# Side-chain replacements in a nanobody against adrenodoxin-like protein 1

The target was mitochondrial adrenodoxin-like protein 1.

Target sequence: MARAALQRGKVHFITSEGEKIDVKATEGDTMLDLAQRYDIDLECACEGSLACSTCHVICEPDYYDKMEEPSDEENDMLDLAFGLTETSRLGCQIEMSEELDGLTVRIPSATRNLRVDGSKPTHH

Starting nanobody, numbered sequentially along the chain: QLQLVESGGGLVQAGGSMRLSCAASRNLNNFVMGWHRQAPGKQRELVAKIISGQTDYADSVKGRFTISRDNTKNTVYLQMNSLKVEDTAVYYCAAIDLEEMEYYWGQGTQVTVSS

This is the structural model for those sequences.
């Protein structure tokens, strides 16, 4: 393993409960790989096979713009995600690179809409 | 609602230094704070950000700019050293709500670096 010769980047995870977890990433690690390695609660029912949308993450917008565009397969699966946003990706499809050093991703909460009483915030 | 007000911009000679401040209307603990800039005719770009004490910088400013924050004053700073003409831009304070990952923007402050 030539790990000692590789540059390591930073990724910041915001968990579904709002905890901030900072991890070290090697080029090529997916956000799913990192979550599994650091025991961060990110689901992926299809284990990264693009057959589900459970590994949905919300990306910091400036870093989203630096990513390679999602494939048609990813976009089709993303359309099924709960709580889709303009910067949503599937965590199994985002590979760490030097350009993405410092990326922040948020893991959506499955119950957030219920806690907001089914309405959008109007005075925040 | 988060309001952000920038100050400290102006005219500076190349090689000089300047500090920008961004006062926030509330506690910053649940936000990623950052500075972006937009030069005439260009797209807005991230310059620096800070989350829980971790900082990230654009390659073009590494080693010259430092972002910091003072939580007791709800204020974020950008210390800019060794300024270059290409640093001329409107600088915007930005906050990302960690729950929604949506931006809040200040009105911007002009920084002009003369040769």
């Amino acid at each position: 393993m030539a790990r000692a010769a590789l540059q390591r980047g930073k990724v910041h995870f915001i968990t579904s409960e709002g905890e901030k977890i900072d991890v070290k990433a090697t080029e090529g690690d997916t956000m799913l790989d990192l979550a599994q390695r650091y025991d961060i609660d990110l689901e992926c029912a299809c284990e990264g096979s693009l057959a589900c949308s459970t590994c949905h993450v919300i990306c910091e917008p400036d870093y989203y713009d630096k990513m390679e565009e999602p494939s048609d397969e990813e976009n089709d699966m993303l359309d099924l995600a709960f709580g889709l946003t303009e910067t949503s990706r599937l965590g199994c499809q985002i590979e760490m690179s030097e350009e993405l050093d410092g990326l922040t991703v948020r893991i959506p909460s499955a119950t957030r809409n219920l806690r907001v009483d089914g309405s959008k915030p109007t005075h925040h | 609602q988060l309001q952000l007000v920038e100050s400290g911009g102006g005219l500076v000679q190349a090689g000089g230094s300047m500090r920008l401040s961004c006062a926030a209307s509330r506690n910053l603990n649940n936000f990623v704070m950052g500075w972006h800039r937009q030069a005439p005719g260009k797209q807005r770009e991230l310059v620096a950000k800070i989350i829980s004490g971790q900082t990230d910088y654009a390659d073009s400013v590494k080693g010259r700019f430092t972002i910091s924050r003072d939580n007791t004053k709800n204020t974020v700073y950008l210390q800019m050293n060794s300024l270059k003409v290409e640093d001329t831009a409107v600088y915007y304070c930005a906050a990302i709500d960690l729950e929604e990952m949506e931006y809040y923007w200040g009105q911007g402050t002009q920084v002009t670096v003369s040769s």

All structures and binding effects described here were predicted rather than measured, and experiments might show otherwise.

## L98Y

The L98Y mutant, altered in CDR3, ranked better than the starting nanobody and became the working design. Like leucine, Tyr98 lay against target Ile14 and Lys20 and made a backbone hydrogen bond to target Arg106. Nearby, binder Ile51 gained contact with target Ile14 and binder Met101 with target Glu60, while binder Glu99 lost its backbone hydrogen bond to Arg106. The larger ring may have covered this patch more fully.

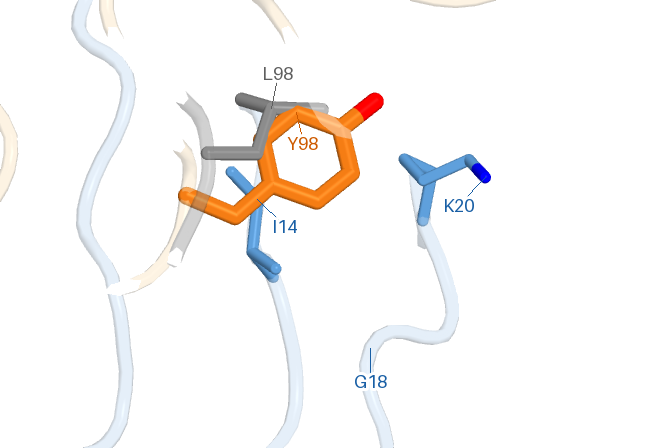
L98Y beside target Ile14, Gly18 and Lys20, with the old side chain in gray, the new one in orange and target residues in blue. Dashes in these pictures mark polar contacts in a single prediction; some don't hold up in repeat predictions, and the text doesn't count them.

## D56Y

The CDR2 replacement D56Y was predicted to diminish binding. Asp56 had formed a salt bridge with target Lys10 and a hydrogen bond to target His12. Tyrosine kept the hydrogen bond and rested against target Lys10, Asp101 and Gly102, but gave up the charge pair. Binder Thr55 also lost its backbone hydrogen bond to Lys10, and binder Ile51 lost contact with target Ile14 and Lys20. These losses apparently outweighed the new packing.

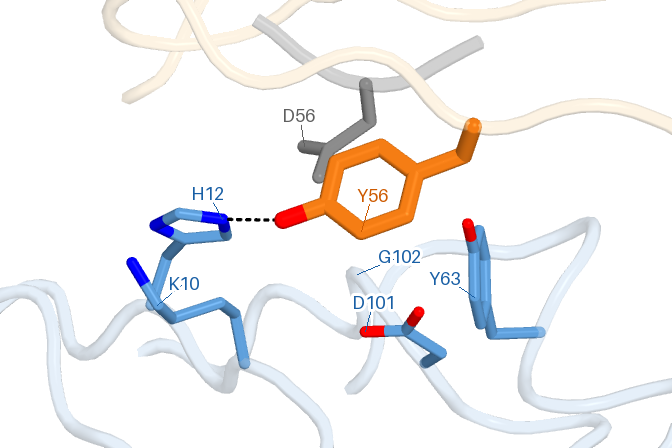
D56Y with target Lys10, His12, Asp101 and Gly102.

## D97S/Y98L

The double mutant D97S/Y98L came out behind in the prediction. Neither aspartate nor serine at binder position 97 touched the target consistently, and Leu98 kept the same partners as tyrosine. Backbone hydrogen bonds returned at binder Asn29 and Glu99, while packing was lost at binder Ile51 and Asp56. Undoing L98Y plausibly contributed, although the effect of D97S was not isolated.

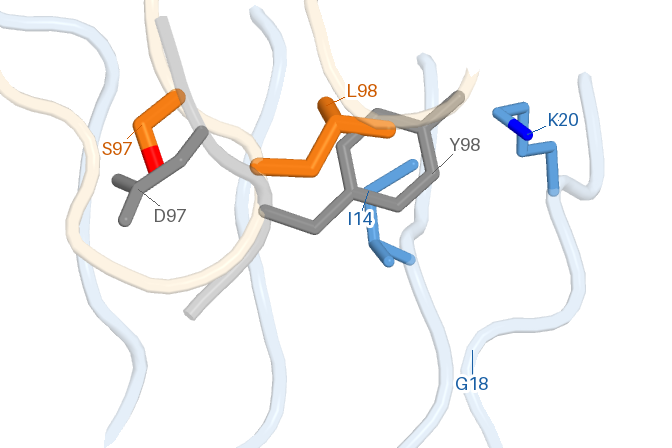
D97S/Y98L with target Ile14, Gly18 and Lys20.

## Q54D

Q54D, in CDR2, left the ranking essentially unchanged and was not retained. Gln54 had lain against target His12 and Asp22. Aspartate kept the His12 contact and formed a salt bridge with target Lys10, but brought its negative charge close to Asp22, and binder Asp56 stopped packing against His12. The gains and costs may have cancelled.

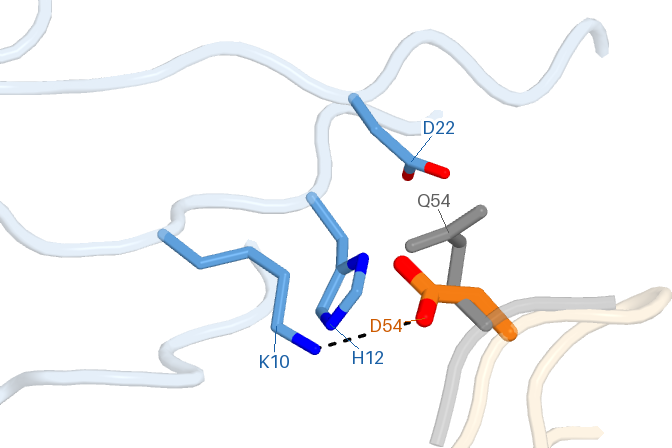
Q54D among target Lys10, His12 and Asp22.

## K49F/Y98E

K49F/Y98E produced a large predicted loss, and the nanobody could not be placed reliably on the target. In CDR2, Lys49 had formed a salt bridge with target Glu60 and hydrogen bonds to target Thr104 and the Gly102 backbone, none of which a phenylalanine side chain can supply. Glu98 meanwhile put a charge where a ring had covered target Ile14. Either replacement, or both, could have been responsible.

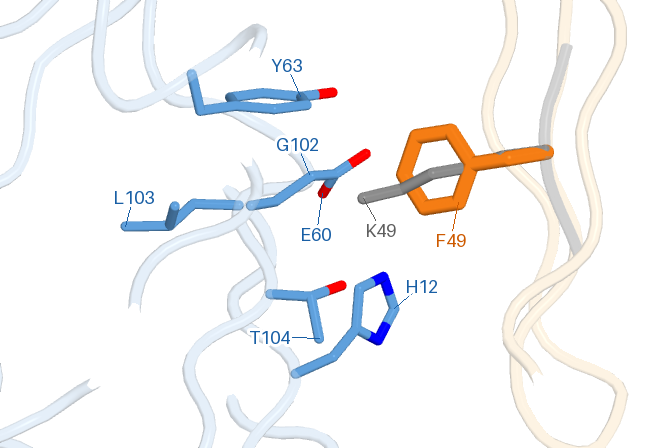
K49F laid onto the earlier design's pose, near target Glu60, Gly102 and Thr104.

## S52I

The S52I mutant ranked far worse than the working design. Ser52, in CDR2, had sat against target Lys20. A bulky, branched side chain may not have fitted there, but the mutant's binding geometry was too uncertain to confirm this.

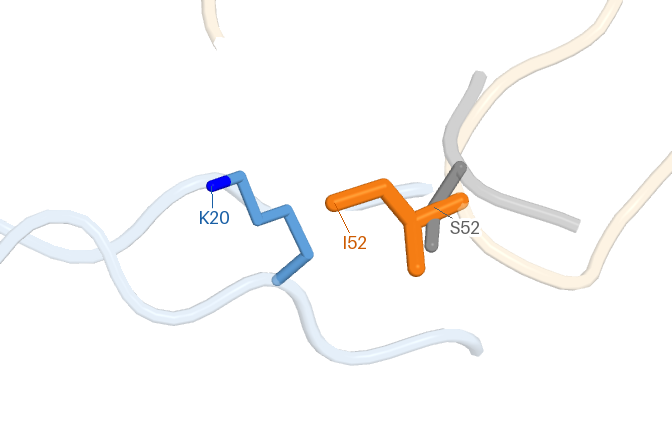
S52I next to target Lys20.

## E100L

E100L made no appreciable difference to predicted binding and was set aside. Glu100, in CDR3, only grazed target Ile58, and leucine made similarly marginal contact with target Ile58 and Thr85. A hydrophobic side chain probably had little to bury at this edge of the interface.

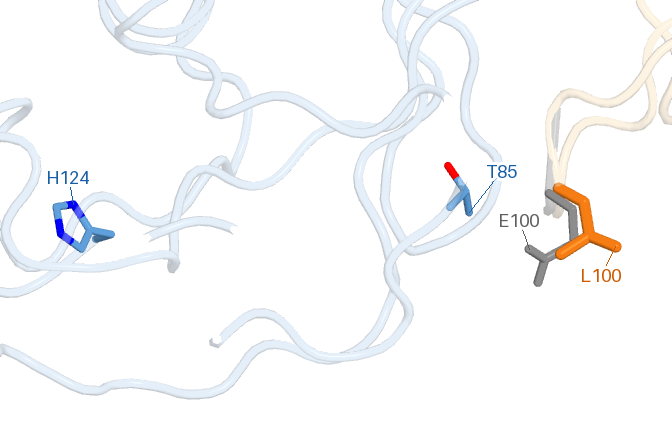
E100L with target Thr85 and His124.

## I51H

I51H was predicted to destabilize the complex severely. Ile51, in CDR2, had nestled against target His12, Ile14 and Lys20, whereas the mutant yielded no dependable arrangement. The flat, more polar imidazole was presumably a poor substitute for an aliphatic group on this surface.

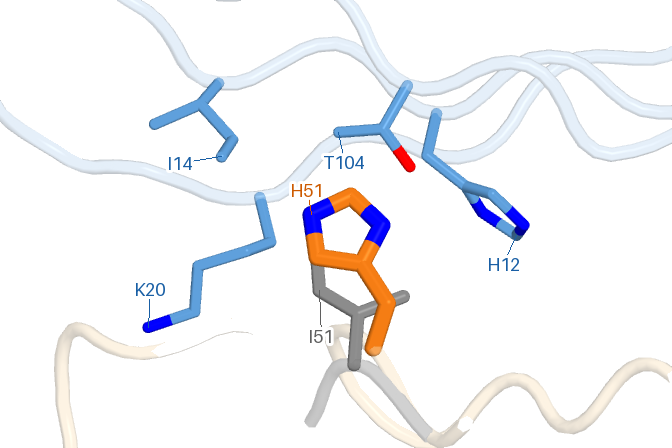
I51H laid onto the earlier design's pose, with target His12, Ile14, Lys20 and Thr104.

## S52K

The S52K mutant came out far behind in the prediction, with no trustworthy placement on the target. Lysine would have brought a positive charge to the spot where serine met target Lys20. Because uncharged isoleucine had also fared badly, however, the simpler inference was that this position needed serine's small size or its hydroxyl.

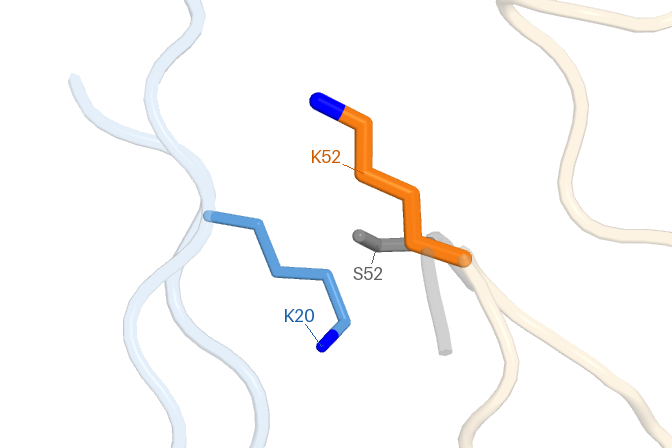
S52K next to target Lys20.

## K49E

The charge reversal K49E was predicted to diminish binding sharply. No reliable complex emerged, but glutamate in the former pose would have faced target Glu60 with a like charge and could not have donated a hydrogen bond to the target Gly102 backbone. This single replacement suggested that losing Lys49 could also have been enough to account for the K49F/Y98E result.

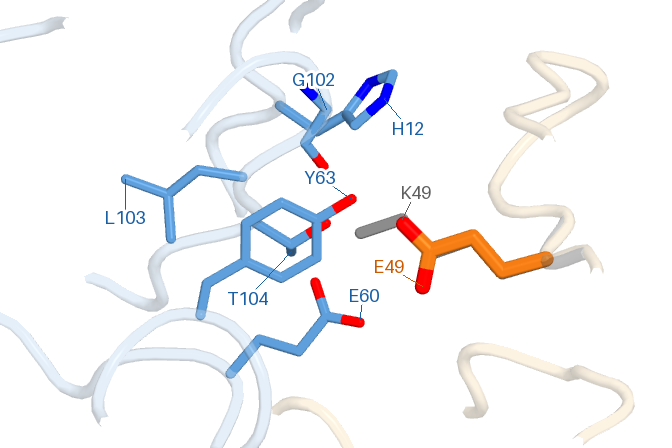
K49E laid onto the earlier design's pose, near target Glu60, Gly102 and Thr104.

## D56N

D56N ranked worse, so the working design still carried only L98Y. Asparagine preserved the hydrogen bond to target His12 but lost both the packing against it and the salt bridge with target Lys10. Since the two side chains are nearly the same size, the charge pair seemed to matter in this background.

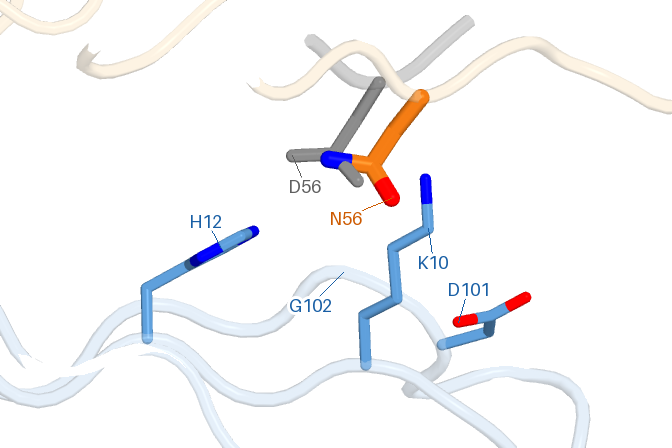
D56N with target Lys10, His12, Asp101 and Gly102.

## D56Y/E100H

Together, D56Y/E100H gave a predicted gain, and both replacements entered the working design. Tyr56 traded the salt bridge for packing against target Lys10, His12, Asp101 and Gly102, and kept the His12 hydrogen bond. His100, like glutamate, merely brushed target Ile58. Binder Lys49 gained contact with target Tyr63, while binder Ile51, Ser52 and Gln54 lost contact with target Ile14, Lys20 and Asp22, respectively.

D56Y alone had ranked worse, so adding His100 reversed its outcome, although the sparse contacts of the histidine did not explain why. E100H was never tried alone, leaving open whether it helped independently or only alongside Tyr56.

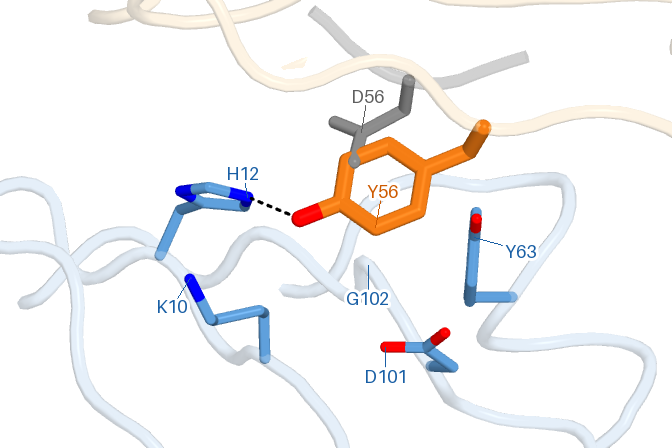
D56Y in the double mutant, with target Lys10, His12, Tyr63, Asp101 and Gly102.

## Q54D

Introduced into the new working design, Q54D was predicted to boost binding and was carried forward. Asp54 exchanged glutamine's hydrogen bond to target Lys10 for a salt bridge and packed against Lys10 and target His12, though it again lay near target Asp22. Binder Ser52 gained a hydrogen bond to target Lys20. When Q54D had been neutral, binder Asp56 was already paired with Lys10; with that aspartate gone, a new acidic partner was probably worth more.

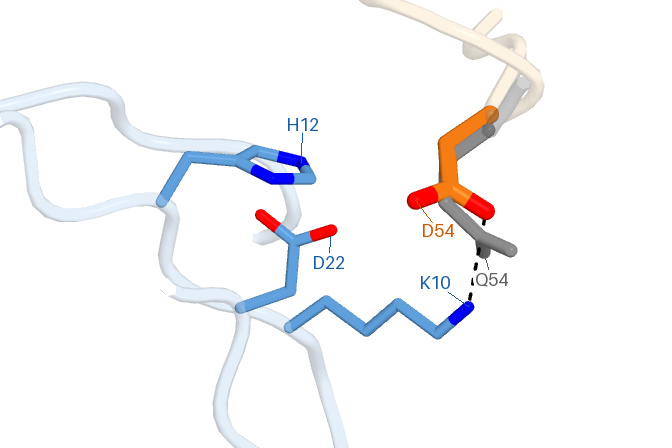
Q54D with target Lys10, His12 and Asp22.

## Y98I

The Y98I mutant ranked about level with the working design, which kept its tyrosine. Both side chains lay against target Ile14 and Lys20. Binder Asn29 gained a backbone hydrogen bond to Lys20, while binder Ile51 and Ser52 lost their contacts with it. An aromatic ring thus appeared dispensable here, although the contacts did not clearly show why isoleucine matched tyrosine when leucine, in an earlier background, had not.

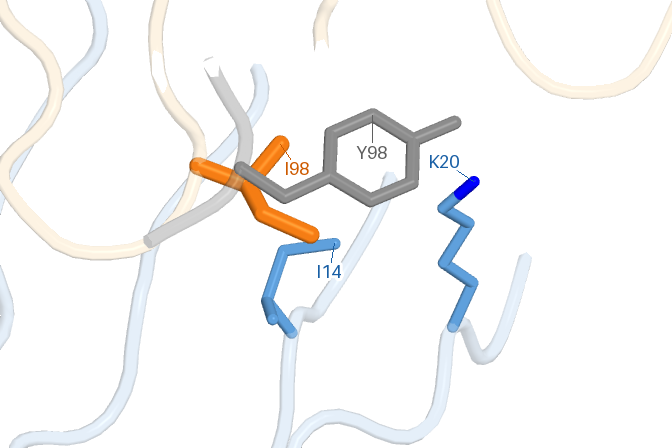
Y98I against target Ile14 and Lys20.

## I96L/E99R

The paired CDR3 replacements I96L/E99R were neutral in the prediction and were not adopted. Leu96 kept isoleucine's contact with target Glu60 and also reached target Pro61. Arg99 made a backbone hydrogen bond to target Arg106, which glutamate had scarcely touched. Binder Lys49 added contacts with target Tyr63 and Gly102, and binder Met101 exchanged target Glu60 for Val105. The added contacts did not translate into a better rank.

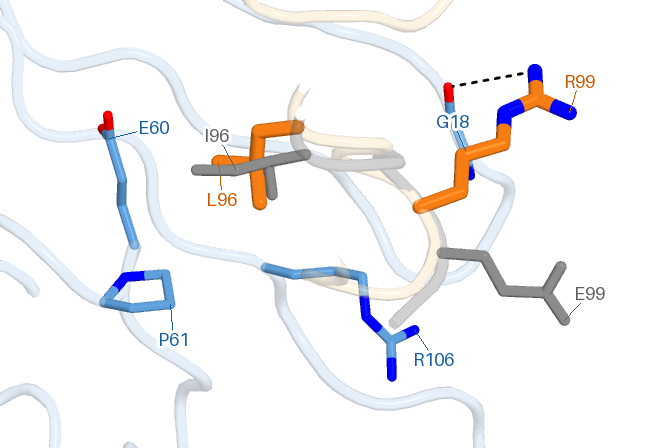
I96L/E99R with target Glu60, Pro61 and Arg106.

## Y98N

With Y98N, predicted binding fell steeply, and the nanobody's position became uncertain. Short, polar asparagine probably could not cover target Ile14 and the aliphatic stem of target Lys20 as tyrosine had. Read alongside leucine, isoleucine and the glutamate double mutant, this pointed to a need for nonpolar bulk at position 98.

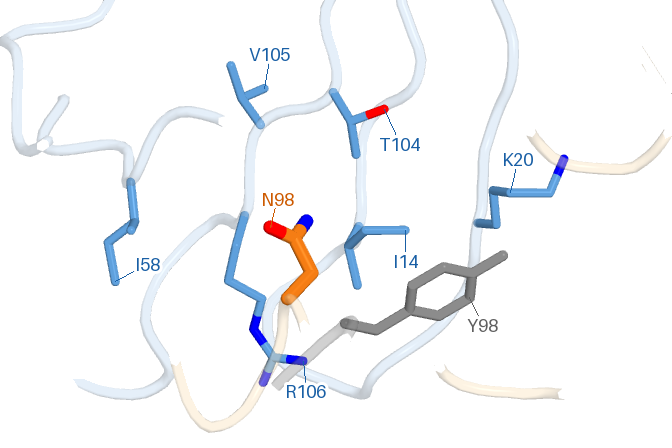
Y98N laid onto the earlier design's pose, with target Ile14, Lys20 and Arg106.

## M101R

M101R ranked far worse and gave no credible model of the complex. Met101, in CDR3, had fitted among target Ile58, Glu60, Thr104 and Arg106. Although Glu60 offered a possible charge partner, arginine would have put a larger, positive group beside Ile58 and Arg106, probably disrupting the packing that methionine supplied.

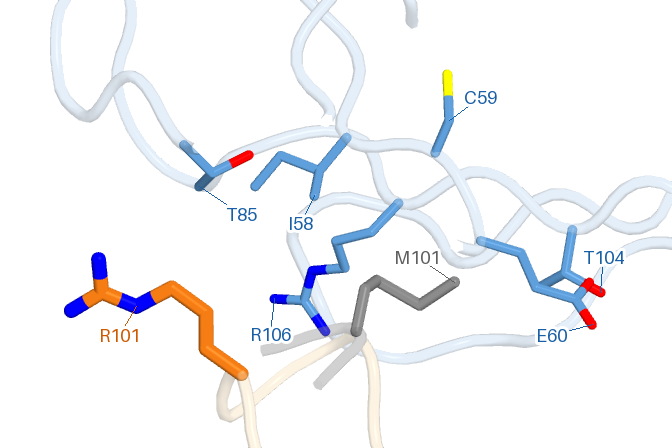
M101R laid onto the earlier design's pose, among target Ile58, Glu60, Thr104 and Arg106.

## The resulting design and the target's preferences

The best design overall carried Q54D/D56Y/L98Y/E100H. It ranked far better than the starting nanobody, and its interface was predicted with moderate confidence.

Final sequence: QLQLVESGGGLVQAGGSMRLSCAASRNLNNFVMGWHRQAPGKQRELVAKIISGDTYYADSVKGRFTISRDNTKNTVYLQMNSLKVEDTAVYYCAAIDYEHMEYYWGQGTQVTVSS

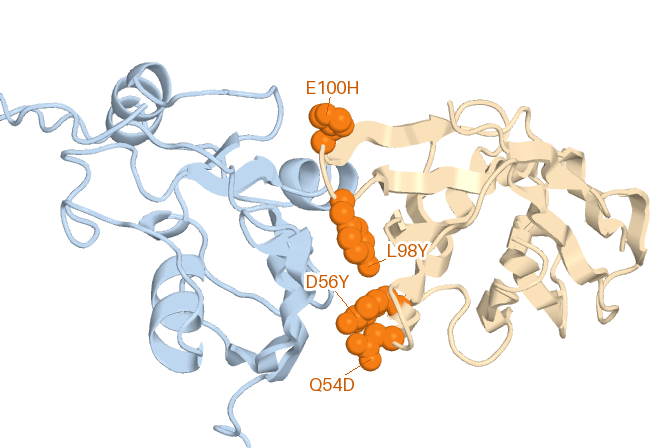
The final complex, with the target in pale blue, the binder in pale orange and side chains that differ from the start as orange spheres.

The predictions favored an interface carried mainly by CDR2 and CDR3. In CDR2, they favored lysine at position 49 to meet target Glu60 and the Gly102 backbone, aliphatic isoleucine at 51 against target His12 and Lys20, and a small serine at 52. Target Lys10 seemed to need an acidic partner but to gain little from a second. Binder Asp56 could serve, though the best combination used Asp54, together with His100 and a Tyr56 lying over target His12, Asp101 and Gly102.

In CDR3, the predictions favored tyrosine or isoleucine at 98 over target Ile14 and Lys20, and methionine at 101 against target Ile58 and Thr104. Binder positions 96, 99 and 100 tolerated the replacements tried. Binder His36, Leu46 and Tyr103 contacted the target helix at Pro61 and Asp62 but were never varied. The changes to avoid, by these predictions, were removing the positive charge at 49, enlarging 52, and putting polar or charged groups in place of the nonpolar packing at 51, 98 or 101.